# Minibinder variants against a bacterial MerR family transcriptional regulator

The target is a bacterial MerR family transcriptional regulator.

Target sequence: MNVGELEAQTGLGRDAIRFYERKGLLGKIPRSANNYRDYPPALVKEIKLLRSMQSLGFSLDEIGQVLRGLRARGLDCRDGARLLATKRERIEAQIRDLRKVSRVLQQEQARLEERARRHGRV

Starting binder: SSPKFRRGLRGFSAKMRSAAGFAASLWAAEPIDKAMEAGKDTPETIRRIYEEAEADAVEYMKWLAQ

Here is the predicted structure of the unmutated complex.
């Protein structure tokens, strides 16, 4: 299919499609007899998968591993569960770090509110 | 999985059928999340989301086998 058809079926603009292509996420794109890109129909489903994984917070590198694994027919539920567990552990670590920052901000907020009370009521 | 999903994968290896199942779960993730956020995550809606994701996975696996 041409890029206009891919845009219509995915809801993406061609700049986003070209970005994924430059990142190597779309695999090899064949050329038509007229040397235009001829996007395989399977890309509609791969882009839908890519978008779903992005919504879950996966990086483009992690998404690339999944797509390559599926294309190589070497990724199953056991492999998928392992990948999800690793991602979850990384997210849990980020949550812990953000909680530390939140505590620092809470302390500074309380300090400023106390100062405001002293000046606001005299 | 649905009976339609299992029939669509007839003739595929156990590893390919497992890969299709994993991919279907990933396709379903965003629509399920959106349904939950909207308070529309009824059992019927969740079933339809999985059936659509499973149909996508069958079609994709057949394309890879070409």
């Amino acid at each position: 299919m041409n890029v206009g058809e891919l845009e219509a079926q995915t809801g993406l603009g061609r700049d986003a499609i070209r970005f994924y292509e430059r990142k190597g996420l779309l695999g090899k794109i064949p050329r038509s007899a007229n040397n235009y890109r001829d996007y395989p129909p399977a890309l509609v489903k791969e882009i839908k998968l890519l978008r779903s994984m992005q919504s879950l917070g996966f990086s483009l590198d992690e998404i690339g591993q999944v797509l390559r694994g599926l294309r190589a027919r070497g990724l199953d539920c056991r492999d998928g569960a392992r990948l999800l567990a690793t991602k979850r552990e990384r997210i849990e670590a980020q949550i812990r770090d953000l909680r530390k920052v939140s505590r620092v901000l809470q302390q500074e907020q309380a300090r400023l509110e106390e100062r405001a009370r002293r000046h606001g009521r005299v | 999985s649905s009976p339609k999903f299992r029939r669509g994968l007839r003739g595929f290896s156990a590893k390919m059928r497992s890969a299709a199942g994993f991919a279907a779960s990933l396709w379903a993730a965003e629509p399920i999340d959106k349904a939950m956020e909207a308070g529309k995550d009824t059992p019927e809606t969740i079933r339809r989301i999985y059936e659509e994701a499973e149909a996508d996975a069958v079609e994709y696996m057949k394309w890879l086998a070409q």

Every structure and outcome here comes from a structure prediction model, and no binding has been measured.

## Side chains of binder helices 2 and 3

In the S18A variant, the predicted interaction with the target is weakened relative to the starting design, our initial reference. The mutation removes a hydroxyl from binder helix 2. Neither design is placed reliably on the target, so no contact explains the loss.

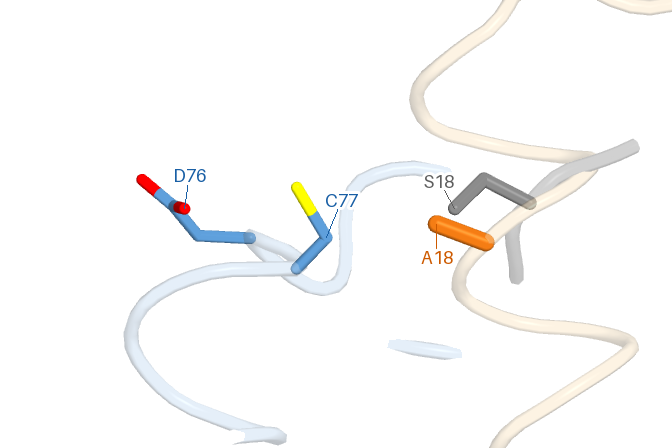
S18A near target D76 and C77, with the old side chain in gray, the new one in orange and target residues in blue. Here and below, any dashes link polar atoms that lie close in one sampled model; the description keeps to bonds found in a majority of the models.

Mutant L26A has diminished predicted binding. Alanine strips most of the hydrophobic surface from this helix 2 position, which may matter, but the binder's placement is uncertain both before and after.

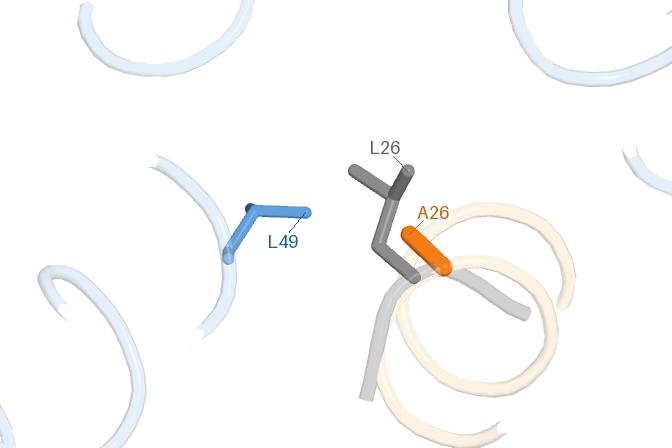
L26A near target L49, with the old binder laid onto the new pose.

By the model's reckoning, the Y60H variant is a weaker binder than the reference. Histidine puts a smaller, more polar ring on helix 3. Again there is no trustworthy complex in which to trace the effect.

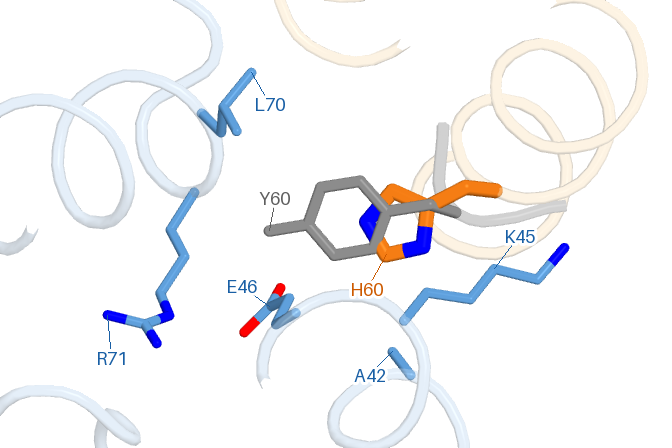
Y60H with target A42, K45, E46, L70 and R71.

In the E30I variant, the predicted interaction is roughly preserved. Exchanging an acid on helix 2 for a hydrophobic side chain leaves the docking unresolved, so the tie says little about what this position prefers. The starting design remains the reference.

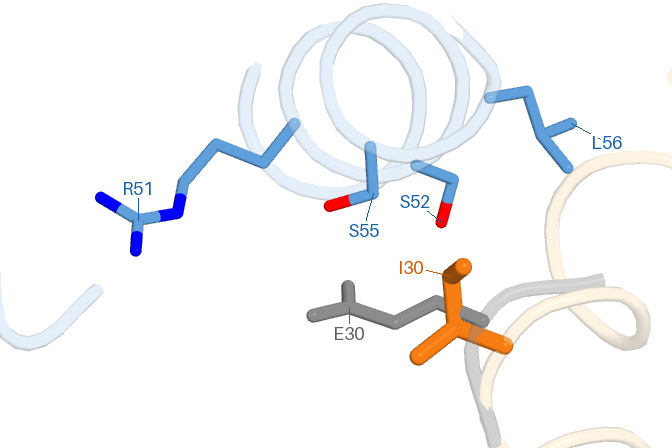
E30I with target R51, S52, S55 and L56.

Mutant W27F shows greatly enhanced predicted binding and becomes the reference. The binder now takes a definite position, with F27 of helix 2 lying against target K45, K48 and L49. Lysines are charged only at their tips, and their hydrocarbon stems can join a leucine in cradling an aromatic ring. Tryptophan's larger double ring is probably too bulky for this space.

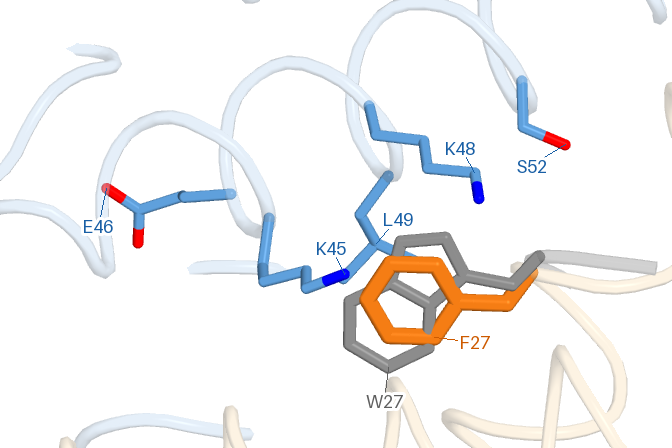
W27F with target K45, E46, K48, L49 and S52.

## Around target K45 and the R73 to D76 loop

The model rates the L64Y variant a weaker binder than the reference. Binder L64, near the end of helix 3, touches target L70 and R71 while its backbone hydrogen-bonds to R73. Tyrosine keeps the R71 and R73 interactions and adds a hydrogen bond to target E46, but gives up L70. Elsewhere, binder W63 leaves E46 and binder D56 settles against target K48. The new hydrogen bond apparently does not repay the lost packing.

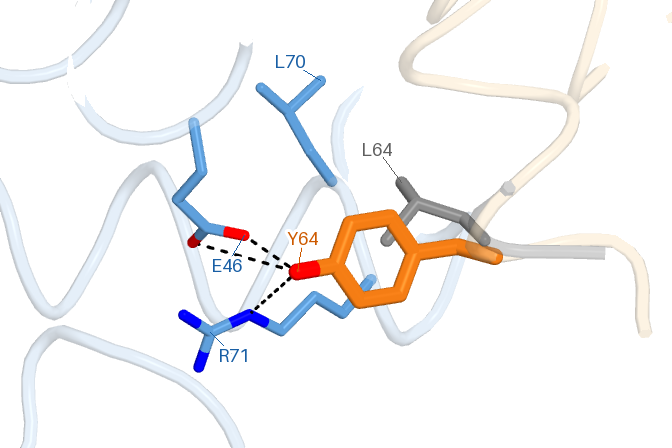
L64Y with target E46, L70 and R71.

In the F27S variant, the predicted interaction is greatly weakened, and the binder no longer docks reliably. Serine is too small and polar to replace the ring against target K45, K48 and L49. Taken with the tryptophan result, this suggests a hydrophobic site that needs filling but has limited room. F27 stays.

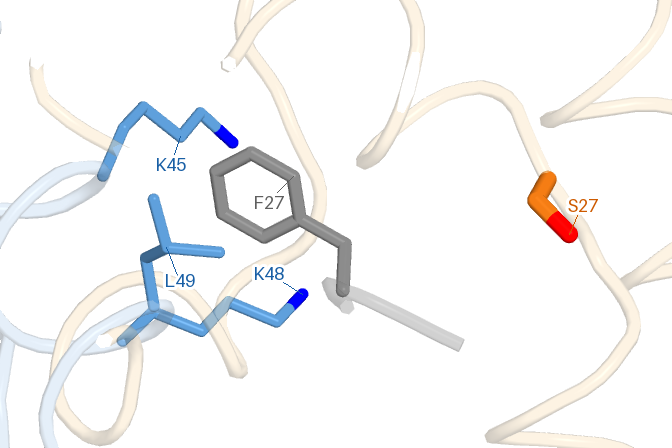
F27S laid onto the earlier design's pose, with target K45, K48 and L49.

Mutant A19V has enhanced predicted binding and is carried forward with W27F. Alanine on helix 2 only grazes target L70, L75 and D76, whereas valine rests against the loop residues L75 and D76, plausibly filling a small gap with its extra methyl groups. Other contacts adjust too: binder K15 meets target D76, binder L64 shifts its packing from target L70 to R73, and binder W63 loses target E46.

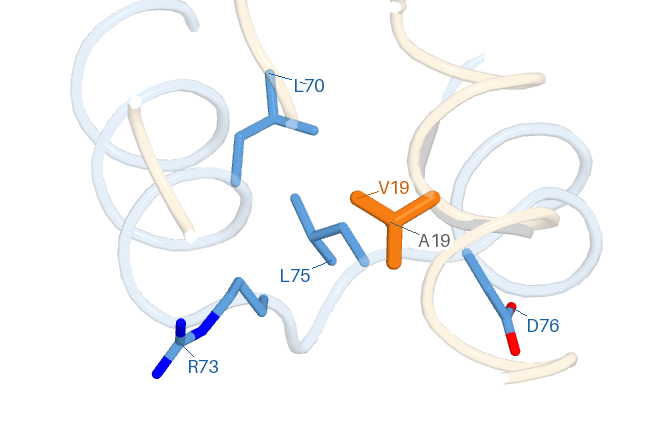
A19V with target L70, R73, L75 and D76.

By the model's reckoning, the V19F variant is a far weaker binder than the new reference. Valine's fit against target L75 and D76 gives way to an uncertain placement of the whole binder. The likely lesson is again one of size: alanine underfills this spot, phenylalanine overfills it, and valine lies between them.

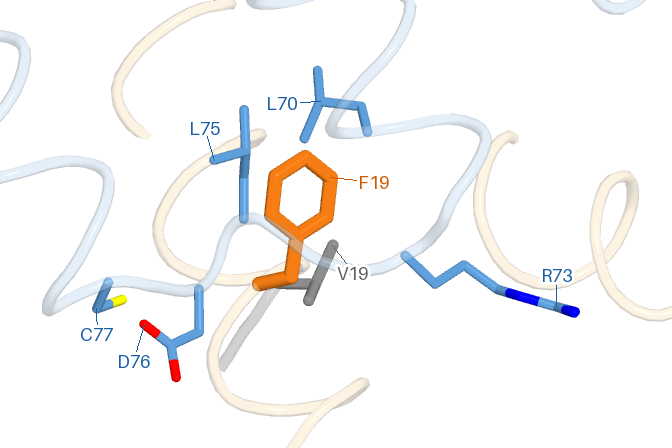
V19F laid onto the earlier design's pose, with target L70, R73, L75, D76 and C77.

## The helical target surface from K45 to S55

In the E30Q variant, the predicted interaction is greatly weakened. Binder E30 lies against target S52 and S55, with its backbone hydrogen-bonded to S52. Glutamine holds no lasting contact, and binder V19 also loses target L75. The two side chains are similar in shape, so charge may help seat the helix. The earlier tolerance of isoleucine need not conflict with this, since that design had no settled pose to lose.

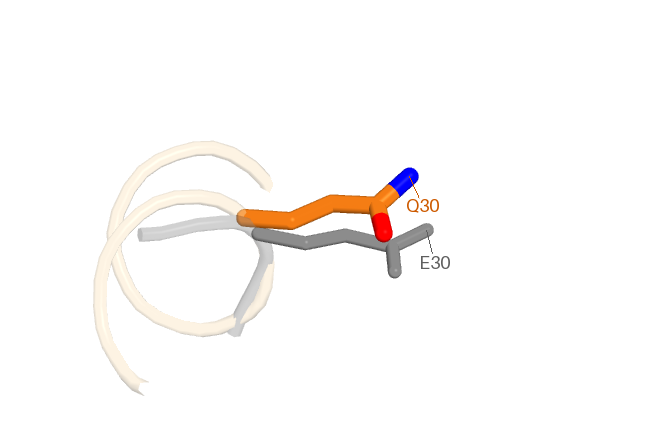
E30Q with the old binder laid onto the new pose and no target residue near enough to draw.

Mutant D56Q shows sharply diminished predicted binding. From helix 3, binder D56 forms salt bridges with target K45 and K48, the same lysines that flank binder F27. With neutral glutamine, the model cannot place the binder with confidence. Pairing these positive charges probably helps anchor the complex, although the mutation also lengthens the side chain.

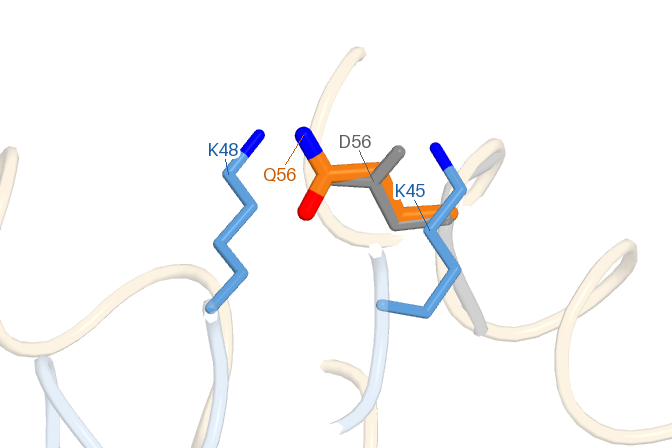
D56Q laid onto the earlier design's pose, with target K45 and K48.

The model judges the L26I variant a far weaker binder than the reference. Both isomers touch target L49 and M53 and make a backbone hydrogen bond to S52, so the local contacts do not explain the drop. Farther away, binder F22 gains target C77, while binder V19 and L64 lose their packing with target L75 and R73, respectively. Isoleucine branches closer to the backbone and may nudge the helix out of position. L26 stays.

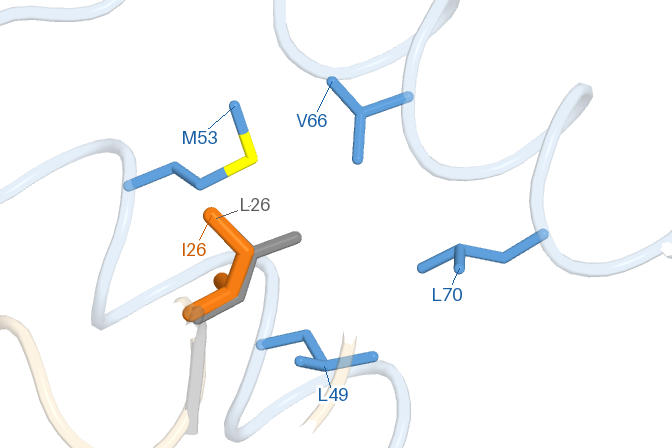
L26I with target L49, M53, V66 and L70.

## Around the edges: target R73, L56, A42 and D76

In the M16Y variant, the predicted interaction is about preserved, and the reference keeps methionine. Either side chain reaches from helix 2 to target R73. With tyrosine, binder V19 gains packing against that arginine while binder L64 loses it. The position seems able to accept either a flexible chain or a ring.

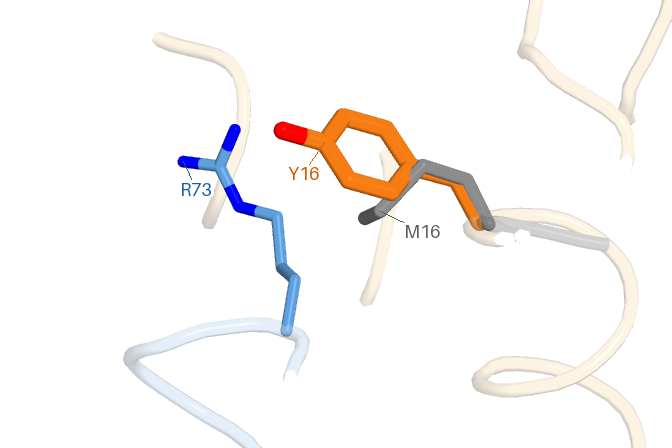
M16Y with target R73.

Mutant L64Y, now in a background containing V19, again has diminished predicted binding. Tyrosine keeps target R71, reaches A42 and hydrogen-bonds to E46, but loses both the packing and the backbone hydrogen bond with R73. In both backgrounds it gains E46 while surrendering some contact along target L70 to R73, which appears to be a poor trade.

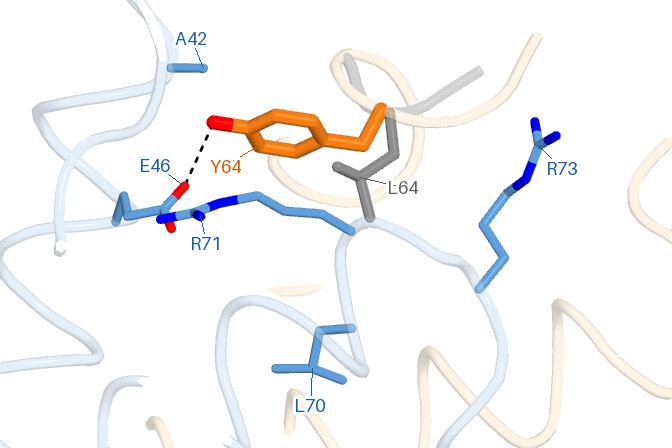
L64Y with target A42, E46, L70, R71 and R73.

By the model's reckoning, the A29Q variant is a weaker binder than the reference. Both residues contact target L56 from helix 2. Binder E30 gains a salt bridge to target R51 but leaves S55, binder F22 gains target C77, and binder K34 comes close to the like-charged R51. That repulsion, or a polar amide beside a leucine, may outweigh the gains.

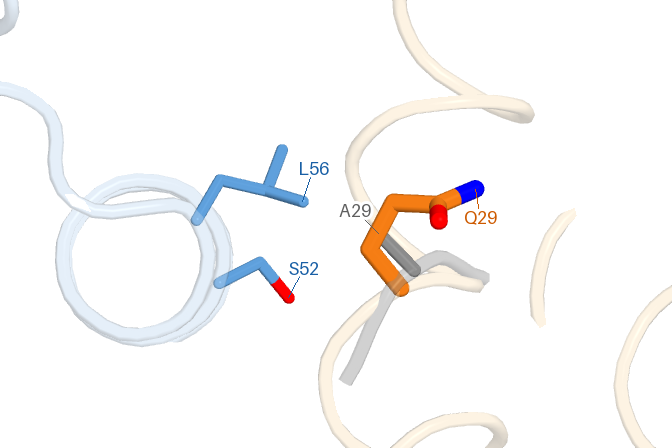
A29Q with target S52 and L56.

In the W63L variant, the predicted interaction is strengthened, and this design becomes the reference. Tryptophan on helix 3 touches target A42, whereas leucine reaches P41 as well. Binder Y60 also gains A42, although binder L64 loses its packing against target R73. The smaller side chain may let helix 3 sit more snugly on the target.

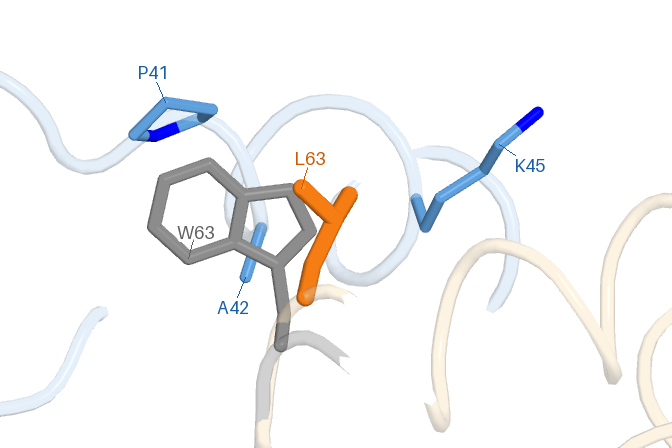
W63L with target P41, A42 and K45.

Mutant S18R has greatly diminished predicted binding and is not kept. Binder S18 touches target D76 and hydrogen-bonds to the backbone of C77. Arginine contacts both, with a salt bridge to D76 and a backbone-to-backbone hydrogen bond to C77, but it brings its positive charge near target R78. Binder V19 also loses target L75, and binder L64 loses target R71. Repulsion and bulk probably cost more than the salt bridge provides. Since alanine also fared worse, albeit in an unsettled design, serine's hydroxyl may matter along with its size.

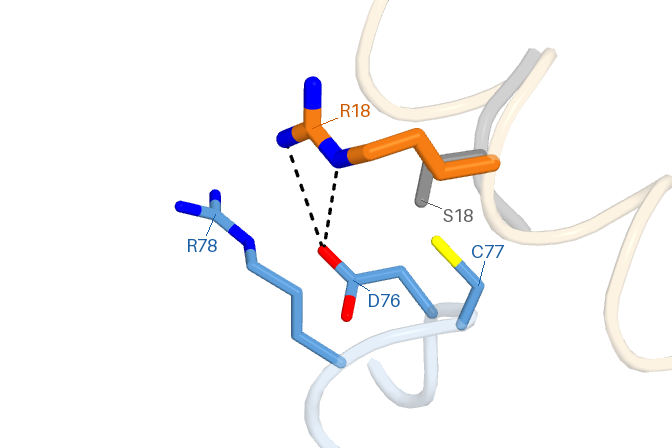
S18R with target D76, C77 and R78.

## The whole interface

The best design combines W27F, A19V and W63L. It has a confidently modelled interface and is predicted to bind far better than the start.

Final binder: SSPKFRRGLRGFSAKMRSVAGFAASLFAAEPIDKAMEAGKDTPETIRRIYEEAEADAVEYMKLLAQ

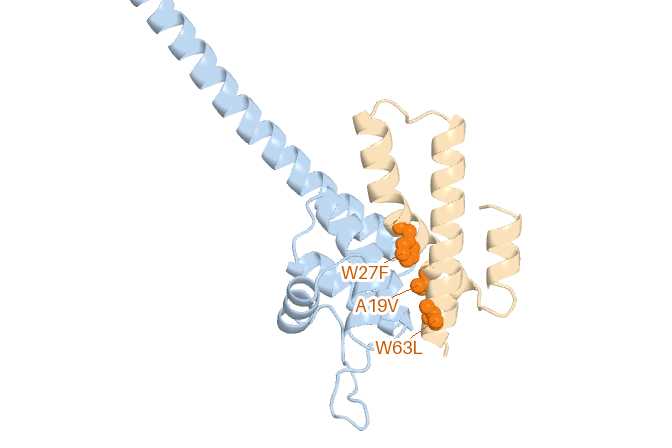
The final complex, with the target in pale blue, the binder in pale orange and side chains that differ from the start as orange spheres.

The predictions favor a closely sized hydrophobic face on binder helix 2: phenylalanine at 27 against target K45, K48 and L49, leucine at 26 against target L49 and M53, and valine at 19 against target L75 and D76. Binder F22, which no variant tests, extends this face to target L75, C77, G80 and L84. On helix 3, they favor tyrosine at 60, which lies against target A42, K45, L49 and L70 and hydrogen-bonds to E46. They also favor leucines at 63, beside target P41 and A42, and at 64, beside target R71.

Around this core, the predictions favor aspartate at binder position 56 for target K45 and K48, glutamate at 30 beside target S52 and S55, serine at 18 for the backbone of target C77, and alanine at 29 beside target L56. Binder K15, also untested, forms salt bridges with target D76 and D79, while position 16 accepts methionine or tyrosine.

They disfavor oversized rings at binder positions 19, 27, 63 and 64, very small residues at 19, 26 and 27, isoleucine at 26, and glutamine in place of the acid at 30 or 56. They also count against a new salt bridge or hydrogen bond when it comes with lost packing or brings like charges together.